Our target was the glycine cleavage system H protein from Phenylobacterium zucineum.

Target sequence: MRFTKDHEWVALDGDVATIGITAHAAEQLGDVVFVEVPEVGRQVKAGDAFAVVESVKAASDVYAPVTGEVVEANEALSGAPETVNAEPEAGGWFAKVRVADPAELDGLMDKAAYDAFVANS

Starting minibinder: SKALRKARARKALKAQERAIKRFKKQVDELEGVMSKEDRLELIREYILEKAPPKRKARKILAQ

Structure prediction before any mutation:
Amino acid sequence: MRFTKDHEWVALDGDVATIGITAHAAEQLGDVVFVEVPEVGRQVKAGDAFAVVESVKAASDVYAPVTGEVVEANEALSGAPETVNAEPEAGGWFAKVRVADPAELDGLMDKAAYDAFVANS
Amino acid sequence: SKALRKARARKALKAQERAIKRFKKQVDELEGVMSKEDRLELIREYILEKAPPKRKARKILAQ
């Protein structure tokens, strides 16, 4: 699992990356009341805002950590946004992207680097 | 023109974000009078009402 400075996680299986927000991000947001996931078929570049999460405390864009095509989106989050709080790094995933440029993953943090990043923020 | 449409979209998006923020504060003041579950539902319903125009504004800004 890889991580961004914007608190996204990435789990790669073959050439398909599953993406969500970290448990830390979900905790900082508080009660999530709204999620907008990307449309399947959308082309994204690393750094594009491609989803929205909004809680009682804040609204945040979710940025694509990799370049590629959205091949699956978790539409269940639209009707059950609290899943992001309950299972942020499991059932609370936002989208799956077929990775066009696997070298982009080399620039992402591993778990230890992300934990250190969070501790120093 | 394209520039004018983007300026209108930014203004609309900012106004909607301010309205949502204000509404959240108003609902937060109902603590002790309204259950947490009911307060979350009010906020969710308000945000859902704002979602289509926010989505449209974001698409215009991404052009």

Nothing here was measured at the bench; every structure and binding effect was a computational prediction.

## Step 1: Leu40Lys/Arg44Ala/Arg58Lys

Here's the takeaway for Leu40Lys/Arg44Ala/Arg58Lys: predicted binding deteriorated sharply. All three sat on the binder's second helix. Leu40 had rested against target Asp31 and Val33, while Arg58 paired with target Glu36. Arg44 had hydrogen-bonded to the backbone of target Val33 and Ser78 and leaned on Pro81. The variant had no reliable placement. Alanine's side chain cannot make those hydrogen bonds, so it was a plausible culprit, though not an isolated one.

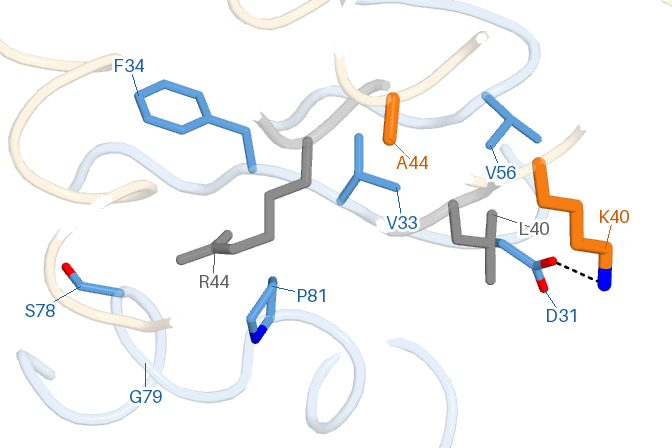
Arg44Ala and Leu40Lys near target Asp31, Val33, Ser78 and Pro81, with old side chains gray, new ones orange and target residues blue. Each close-up shows one of several predicted models, with close polar atoms joined by dashes; the text goes by what most predictions agree on, which may be fewer bonds.

## Step 2: Lys11Arg/Arg22Lys/Ile47Val

In this binder, Lys11Arg/Arg22Lys/Ile47Val greatly reduced predicted binding. Positions 11 and 22, on the first helix, had made no lasting contact and kept their charge. Ile47, on the second, had lain against target Phe34 and Glu54, and valine trimmed just one carbon. The complex became uncertain, and the old contacts hardly explained why.

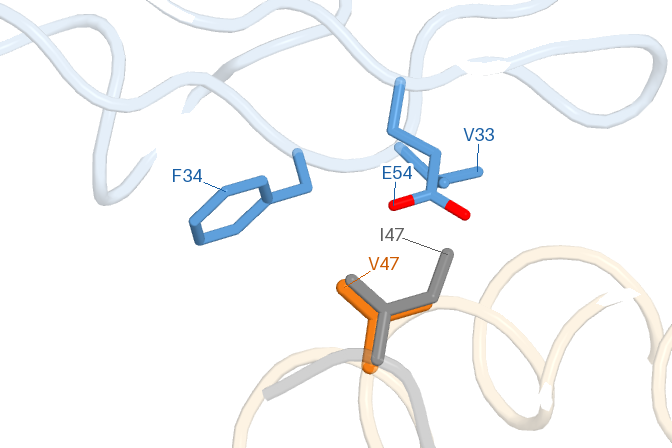
Ile47Val beside target Val33, Phe34 and Glu54.

## Step 3: Lys36Arg/Ile43Leu/Pro53Arg

The Lys36Arg/Ile43Leu/Pro53Arg substitutions enhanced predicted affinity, giving us a new parent sequence. Arg36 kept the salt bridge to target Asp31. Ile43 had only grazed target Val33 and Val56, whereas leucine settled against both. Position 53 stayed clear of the target, but removing a proline may have steadied the second helix. Either that or the closer hydrophobic fit could have helped.

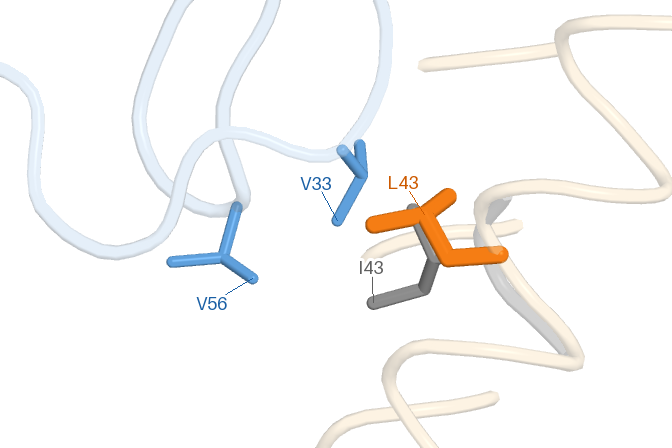
Ile43Leu beside target Val33 and Val56.

## Step 4: Lys2Leu/Ile47Val

Versus the parent sequence, Lys2Leu/Ile47Val was predicted to bind better, and it was carried forward. Neither residue at binder position 2 engaged the target. Val47 met target Phe34 and Glu54, as isoleucine had, while binder Lys24 lost its packing against that glutamate. The contacts didn't account for the gain. Notice, though, that Ile47Val had also appeared in step 2, so its company evidently mattered.

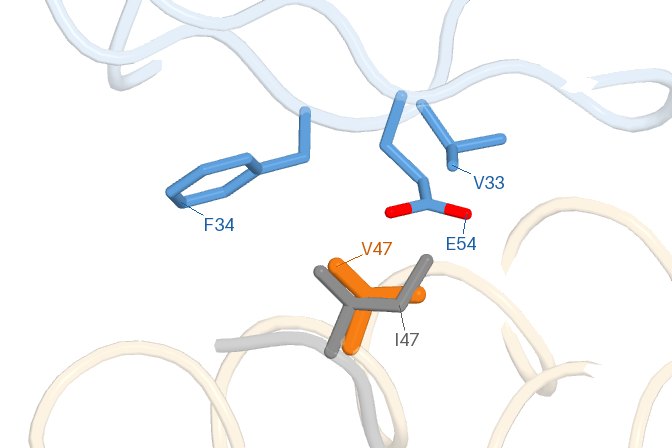
Ile47Val with target Val33, Phe34 and Glu54.

## Step 5: Lys24Met/Arg36His/Leu48Tyr

It seemed from the prediction that Lys24Met/Arg36His/Leu48Tyr bound far less strongly than the parent sequence. Lys24, on the first helix, had done three jobs on the target: a salt bridge to Glu54, a hydrogen bond to the Ser55 backbone, and packing on Val56. Methionine could offer only the last. Mostly neutral histidine was a poor partner for target Asp31, and tyrosine added bulk where Leu48 had touched target Phe34. No convincing complex emerged.

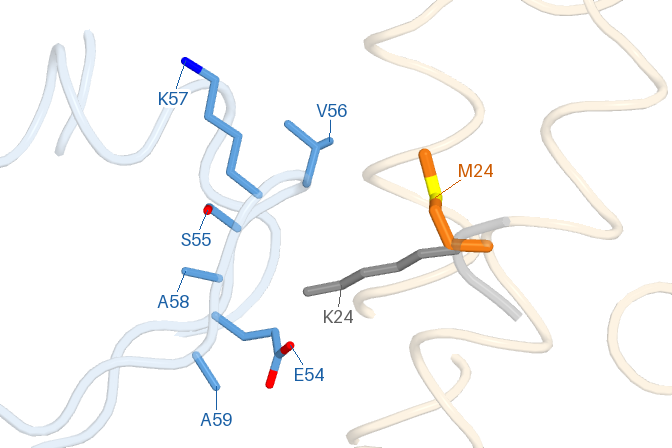
Lys24Met, overlaid on the earlier pose, near target Glu54, Ser55 and Val56.

## Step 6: Leu40Trp/Arg44Ile/Arg55Leu

When Leu40Trp/Arg44Ile/Arg55Leu was introduced into the parent sequence, predicted binding declined steeply, leaving no dependable pose. Isoleucine could not supply Arg44's hydrogen bonds to the target backbone, and leucine could not replace Arg55's salt bridge to target Glu36. Tryptophan may also have crowded the spot where Leu40 had met target Asp31.

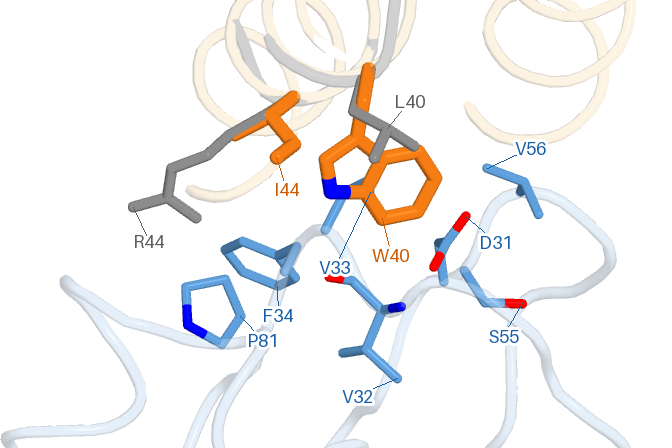
Arg44Ile and Leu40Trp, overlaid on the earlier pose, near target Asp31, Val33 and Pro81.

## Step 7: Lys24Arg/Val47Ser/Leu48Glu

The takeaway for Lys24Arg/Val47Ser/Leu48Glu was a large loss of predicted binding. Val47 and Leu48 had both covered target Phe34, and a hydroxyl and a carboxylate probably made poor substitutes against that ring. Arginine preserved Lys24's charge, though its broader tip might not have fitted by target Glu54 and Ser55. With the pose unresolved, we couldn't tell.

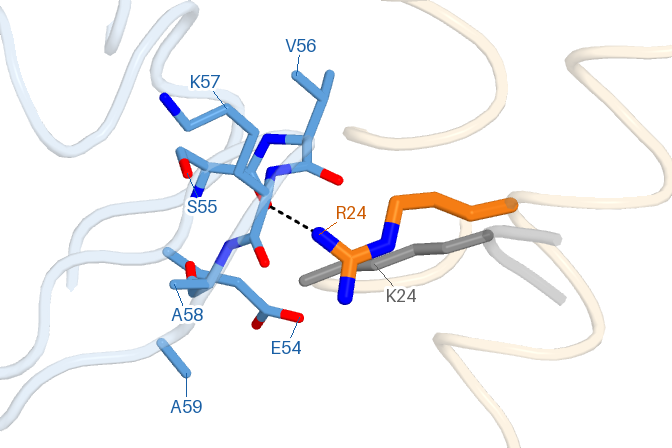
Lys24Arg near target Glu54, Ser55 and Val56.

## Step 8: Lys24Trp/Arg36Met/Leu40His

In this binder, Lys24Trp/Arg36Met/Leu40His cut predicted binding severely. The charges that had paired with target Glu54 and Asp31 both disappeared, and a polar ring replaced the leucine beside Asp31. The binder found no trustworthy position, plausibly because both helices had lost an electrostatic anchor.

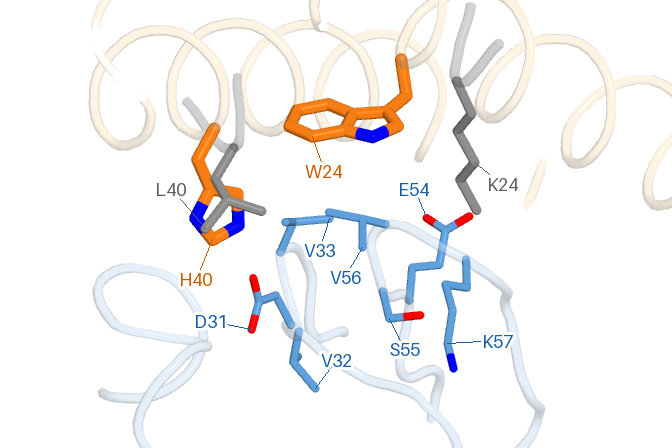
Lys24Trp and Leu40His near target Asp31, Val33, Glu54 and Val56.

## Step 9: Leu40Ile/Tyr46Phe/Leu48Arg

The Leu40Ile/Tyr46Phe/Leu48Arg substitutions reduced predicted affinity. Ile40 still touched target Asp31, Arg48 still lay against target Phe34, and position 46 remained out of contact. The visible changes were elsewhere: binder Lys24 regained packing on target Glu54, but binder Arg44 lost its hydrogen bond to the target's Val33 backbone. That loss may have been the cost, a reminder that mutations can disturb their neighbours.

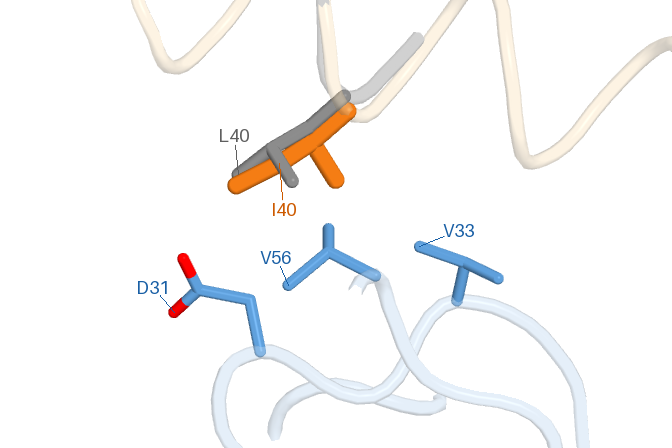
Leu40Ile near target Asp31, Val33 and Val56.

## Step 10: Arg36Met/Arg44Leu/Arg58Tyr

Versus the parent sequence, Arg36Met/Arg44Leu/Arg58Tyr was predicted to bind far worse, with no credible pose. These arginines had been spaced along the second helix, holding target Asp31, the backbone of Val33 and Ser78, and Glu36, respectively. Neutral replacements probably left that acidic surface short of partners.

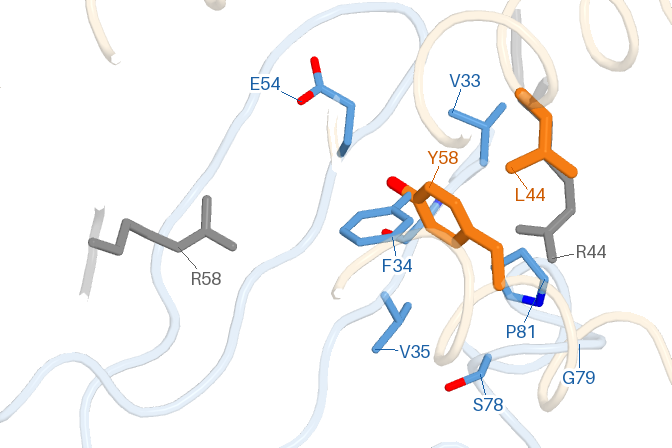
Arg44Leu and Arg58Tyr, overlaid on the earlier pose, near target Val33, Phe34, Glu54 and Ser78.

## Step 11: Lys24Thr/Arg55Tyr

The modelled Lys24Thr/Arg55Tyr variant seemed to bind much more weakly than the parent sequence. Threonine lacked the length and charge with which Lys24 had reached target Glu54 and Ser55. Tyrosine could not form Arg55's salt bridge to target Glu36. The placement was uncertain, suggesting that polar groups alone could not stand in for both charges.

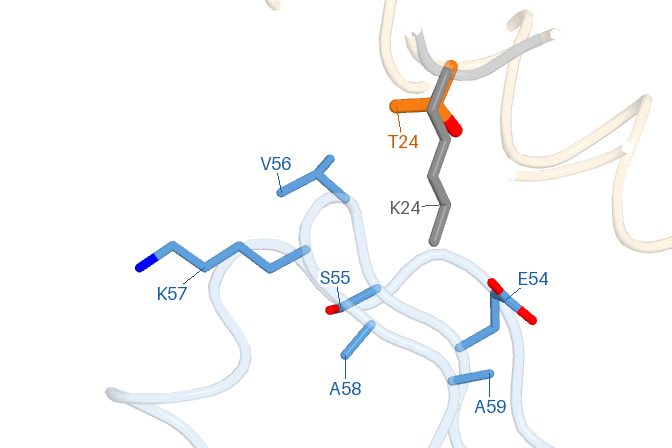
Lys24Thr, overlaid on the earlier pose, near target Glu54, Ser55 and Val56.

## Step 12: Arg36Lys/Leu43Ile/Arg53Glu

When Arg36Lys/Leu43Ile/Arg53Glu was introduced, predicted binding improved, and this became the parent sequence. Two mutations restored starting residues. Lys36 kept the salt bridge to target Asp31, and Ile43 now packed against target Val33 and Val56 as leucine had, so leucine was not required for that fit. Glu53 stayed off the target. It might have stabilised this very basic helix, but the contacts gave no explanation.

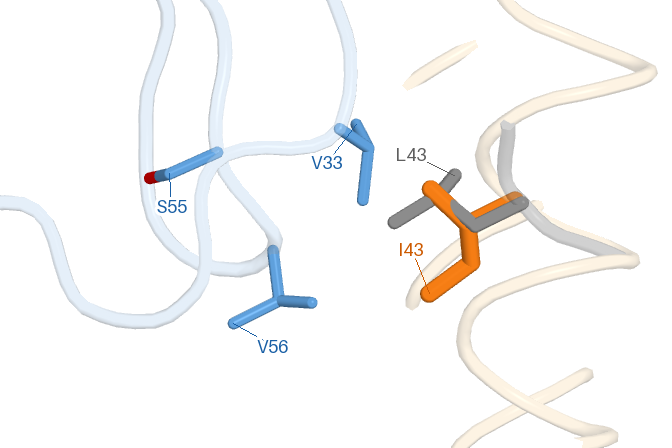
Leu43Ile beside target Val33, Ser55 and Val56.

## Step 13: Arg44Leu/Arg58Met

Here the takeaway was that Arg44Leu/Arg58Met made predicted binding much worse. Arg44 had packed on target Val33 and Pro81, and Arg58 on target Val52, roles that greasy side chains might fill. They could not, however, supply Arg44's backbone hydrogen bonds or Arg58's salt bridge to target Glu36. The lack of a clear pose suggested that packing alone was insufficient.

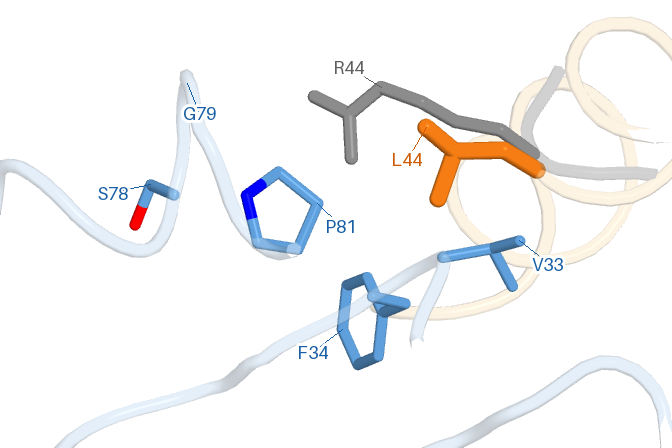
Arg44Leu, overlaid on the earlier pose, near target Val33, Ser78 and Pro81.

## Step 14: Lys24Tyr/Val47Leu/Arg55Met

In this binder, Lys24Tyr/Val47Leu/Arg55Met lowered predicted binding drastically and left the complex ill defined. Leucine kept position 47 hydrophobic, though with a different shape against target Phe34. The likelier trouble was the one we saw in step 11: positions 24 and 55 had lost their charges opposite target Glu54 and Glu36.

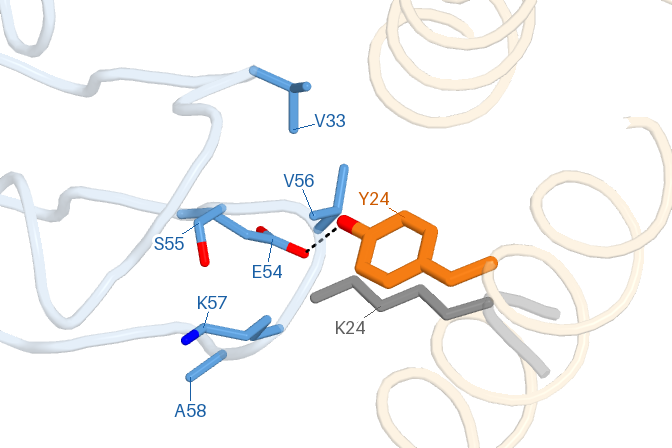
Lys24Tyr near target Glu54, Ser55 and Val56.

## Step 15: Lys36Asn/Leu48Asp/Lys54Thr

The Lys36Asn/Leu48Asp/Lys54Thr substitutions greatly reduced predicted affinity. Binder Lys36 and Lys54 had formed salt bridges with target Asp31 and Glu54, and Leu48 had covered target Phe34. The binder moved to a different pose, where none of the new residues held a stable contact. Removing two positive charges while placing an acid by the aromatic ring probably undermined the original arrangement.

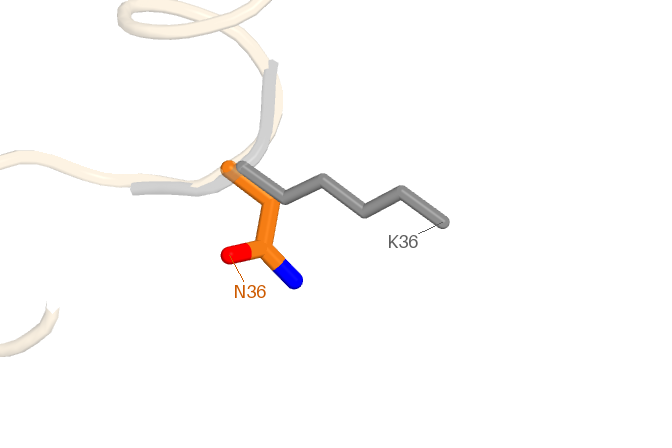
Lys36Asn, with the old binder overlaid on the new pose and no target residues drawn.

## Step 16: Ile20His/Lys24Trp

Versus the parent sequence, Ile20His/Lys24Trp was computed to bind far worse. Ile20 had only brushed target Glu54, while histidine hydrogen-bonded to the target's Val56 backbone. Trp24 still packed on Val56 but lost lysine's bonds to target Glu54 and Ser55. Meanwhile, binder Arg58 abandoned target Glu36 for Glu54 and Asp61. The new contacts apparently did not repay the lost ones.

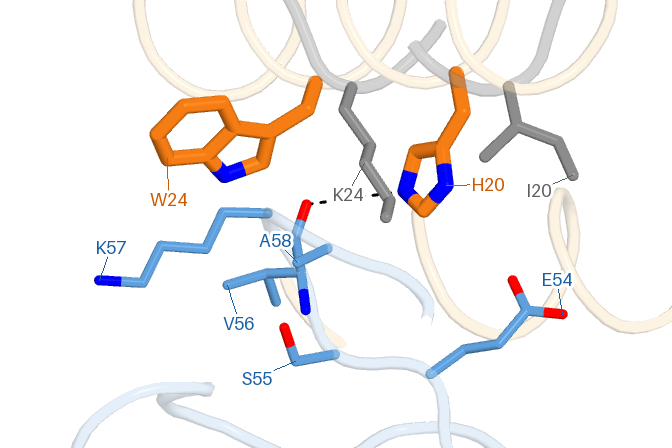
Lys24Trp and Ile20His near target Glu54, Ser55 and Val56.

## Step 17: Leu40Ala/Leu48Phe/Arg58Thr

It seemed that Leu40Ala/Leu48Phe/Arg58Thr bound far less strongly than the parent sequence in the prediction. Alanine shortened the side chain against target Asp31, phenylalanine enlarged the one against target Phe34, and threonine removed the charge that had paired with target Glu36. With no settled pose, any of the three could have been responsible.

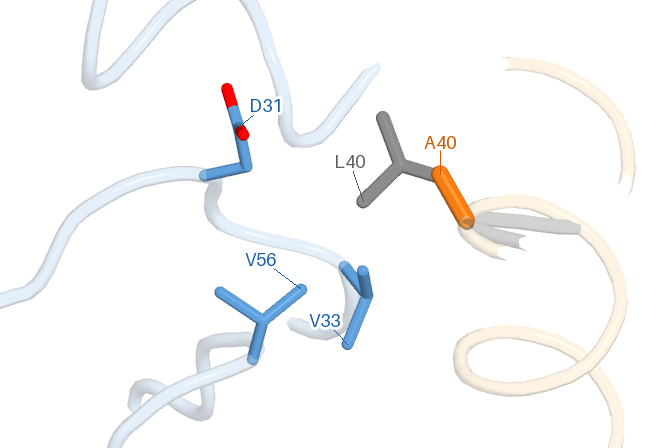
Leu40Ala, overlaid on the earlier pose, near target Asp31, Val33 and Val56.

## The design and its interface

The best design came from step 12, with a confidently modelled interface and far better predicted binding than the start. Its net mutations were Lys2Leu/Ile47Val/Pro53Glu, and only Val47 among them touched the target.

Final sequence: SLALRKARARKALKAQERAIKRFKKQVDELEGVMSKEDRLELIREYVLEKAPEKRKARKILAQ

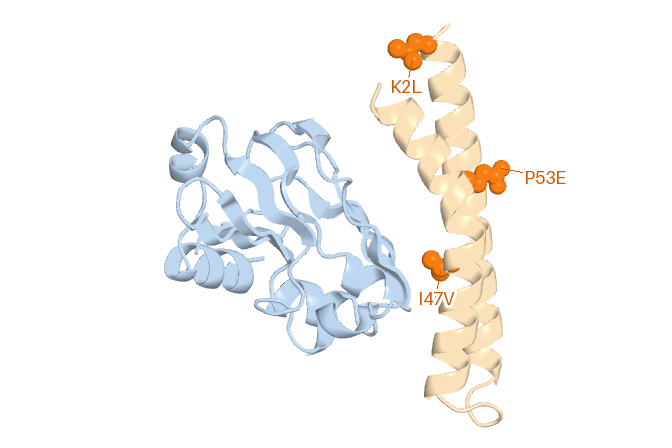
The final complex, with the target pale blue, the binder pale orange and side chains differing from the start as orange spheres.

So what did this target want? Mutations always came in groups, so each position's role was an inference, but the predictions favored a hydrophobic centre flanked by long, positive side chains. In the centre, binder Val47, Leu48 and Ala51 covered target Phe34, isoleucine or leucine at 43 met target Val33 and Val56, and Leu40 rested against target Asp31.

Around them, the predictions favored binder Lys24 and Lys54 for target Glu54, lysine or arginine at 36 for target Asp31, and binder Arg55 and Arg58 for target Glu36. Binder Arg44 bonded to the target backbone at Val33 and Ser78, as Lys24 did at Ser55.

The predictions argued against neutralising those basic residues, putting acids or small polar groups against target Phe34, or adding bulky rings at binder positions 24, 40 and 48. Every variant that replaced Lys24, Arg44, Arg55 or Arg58 was predicted to bind far worse, even those that kept the charge.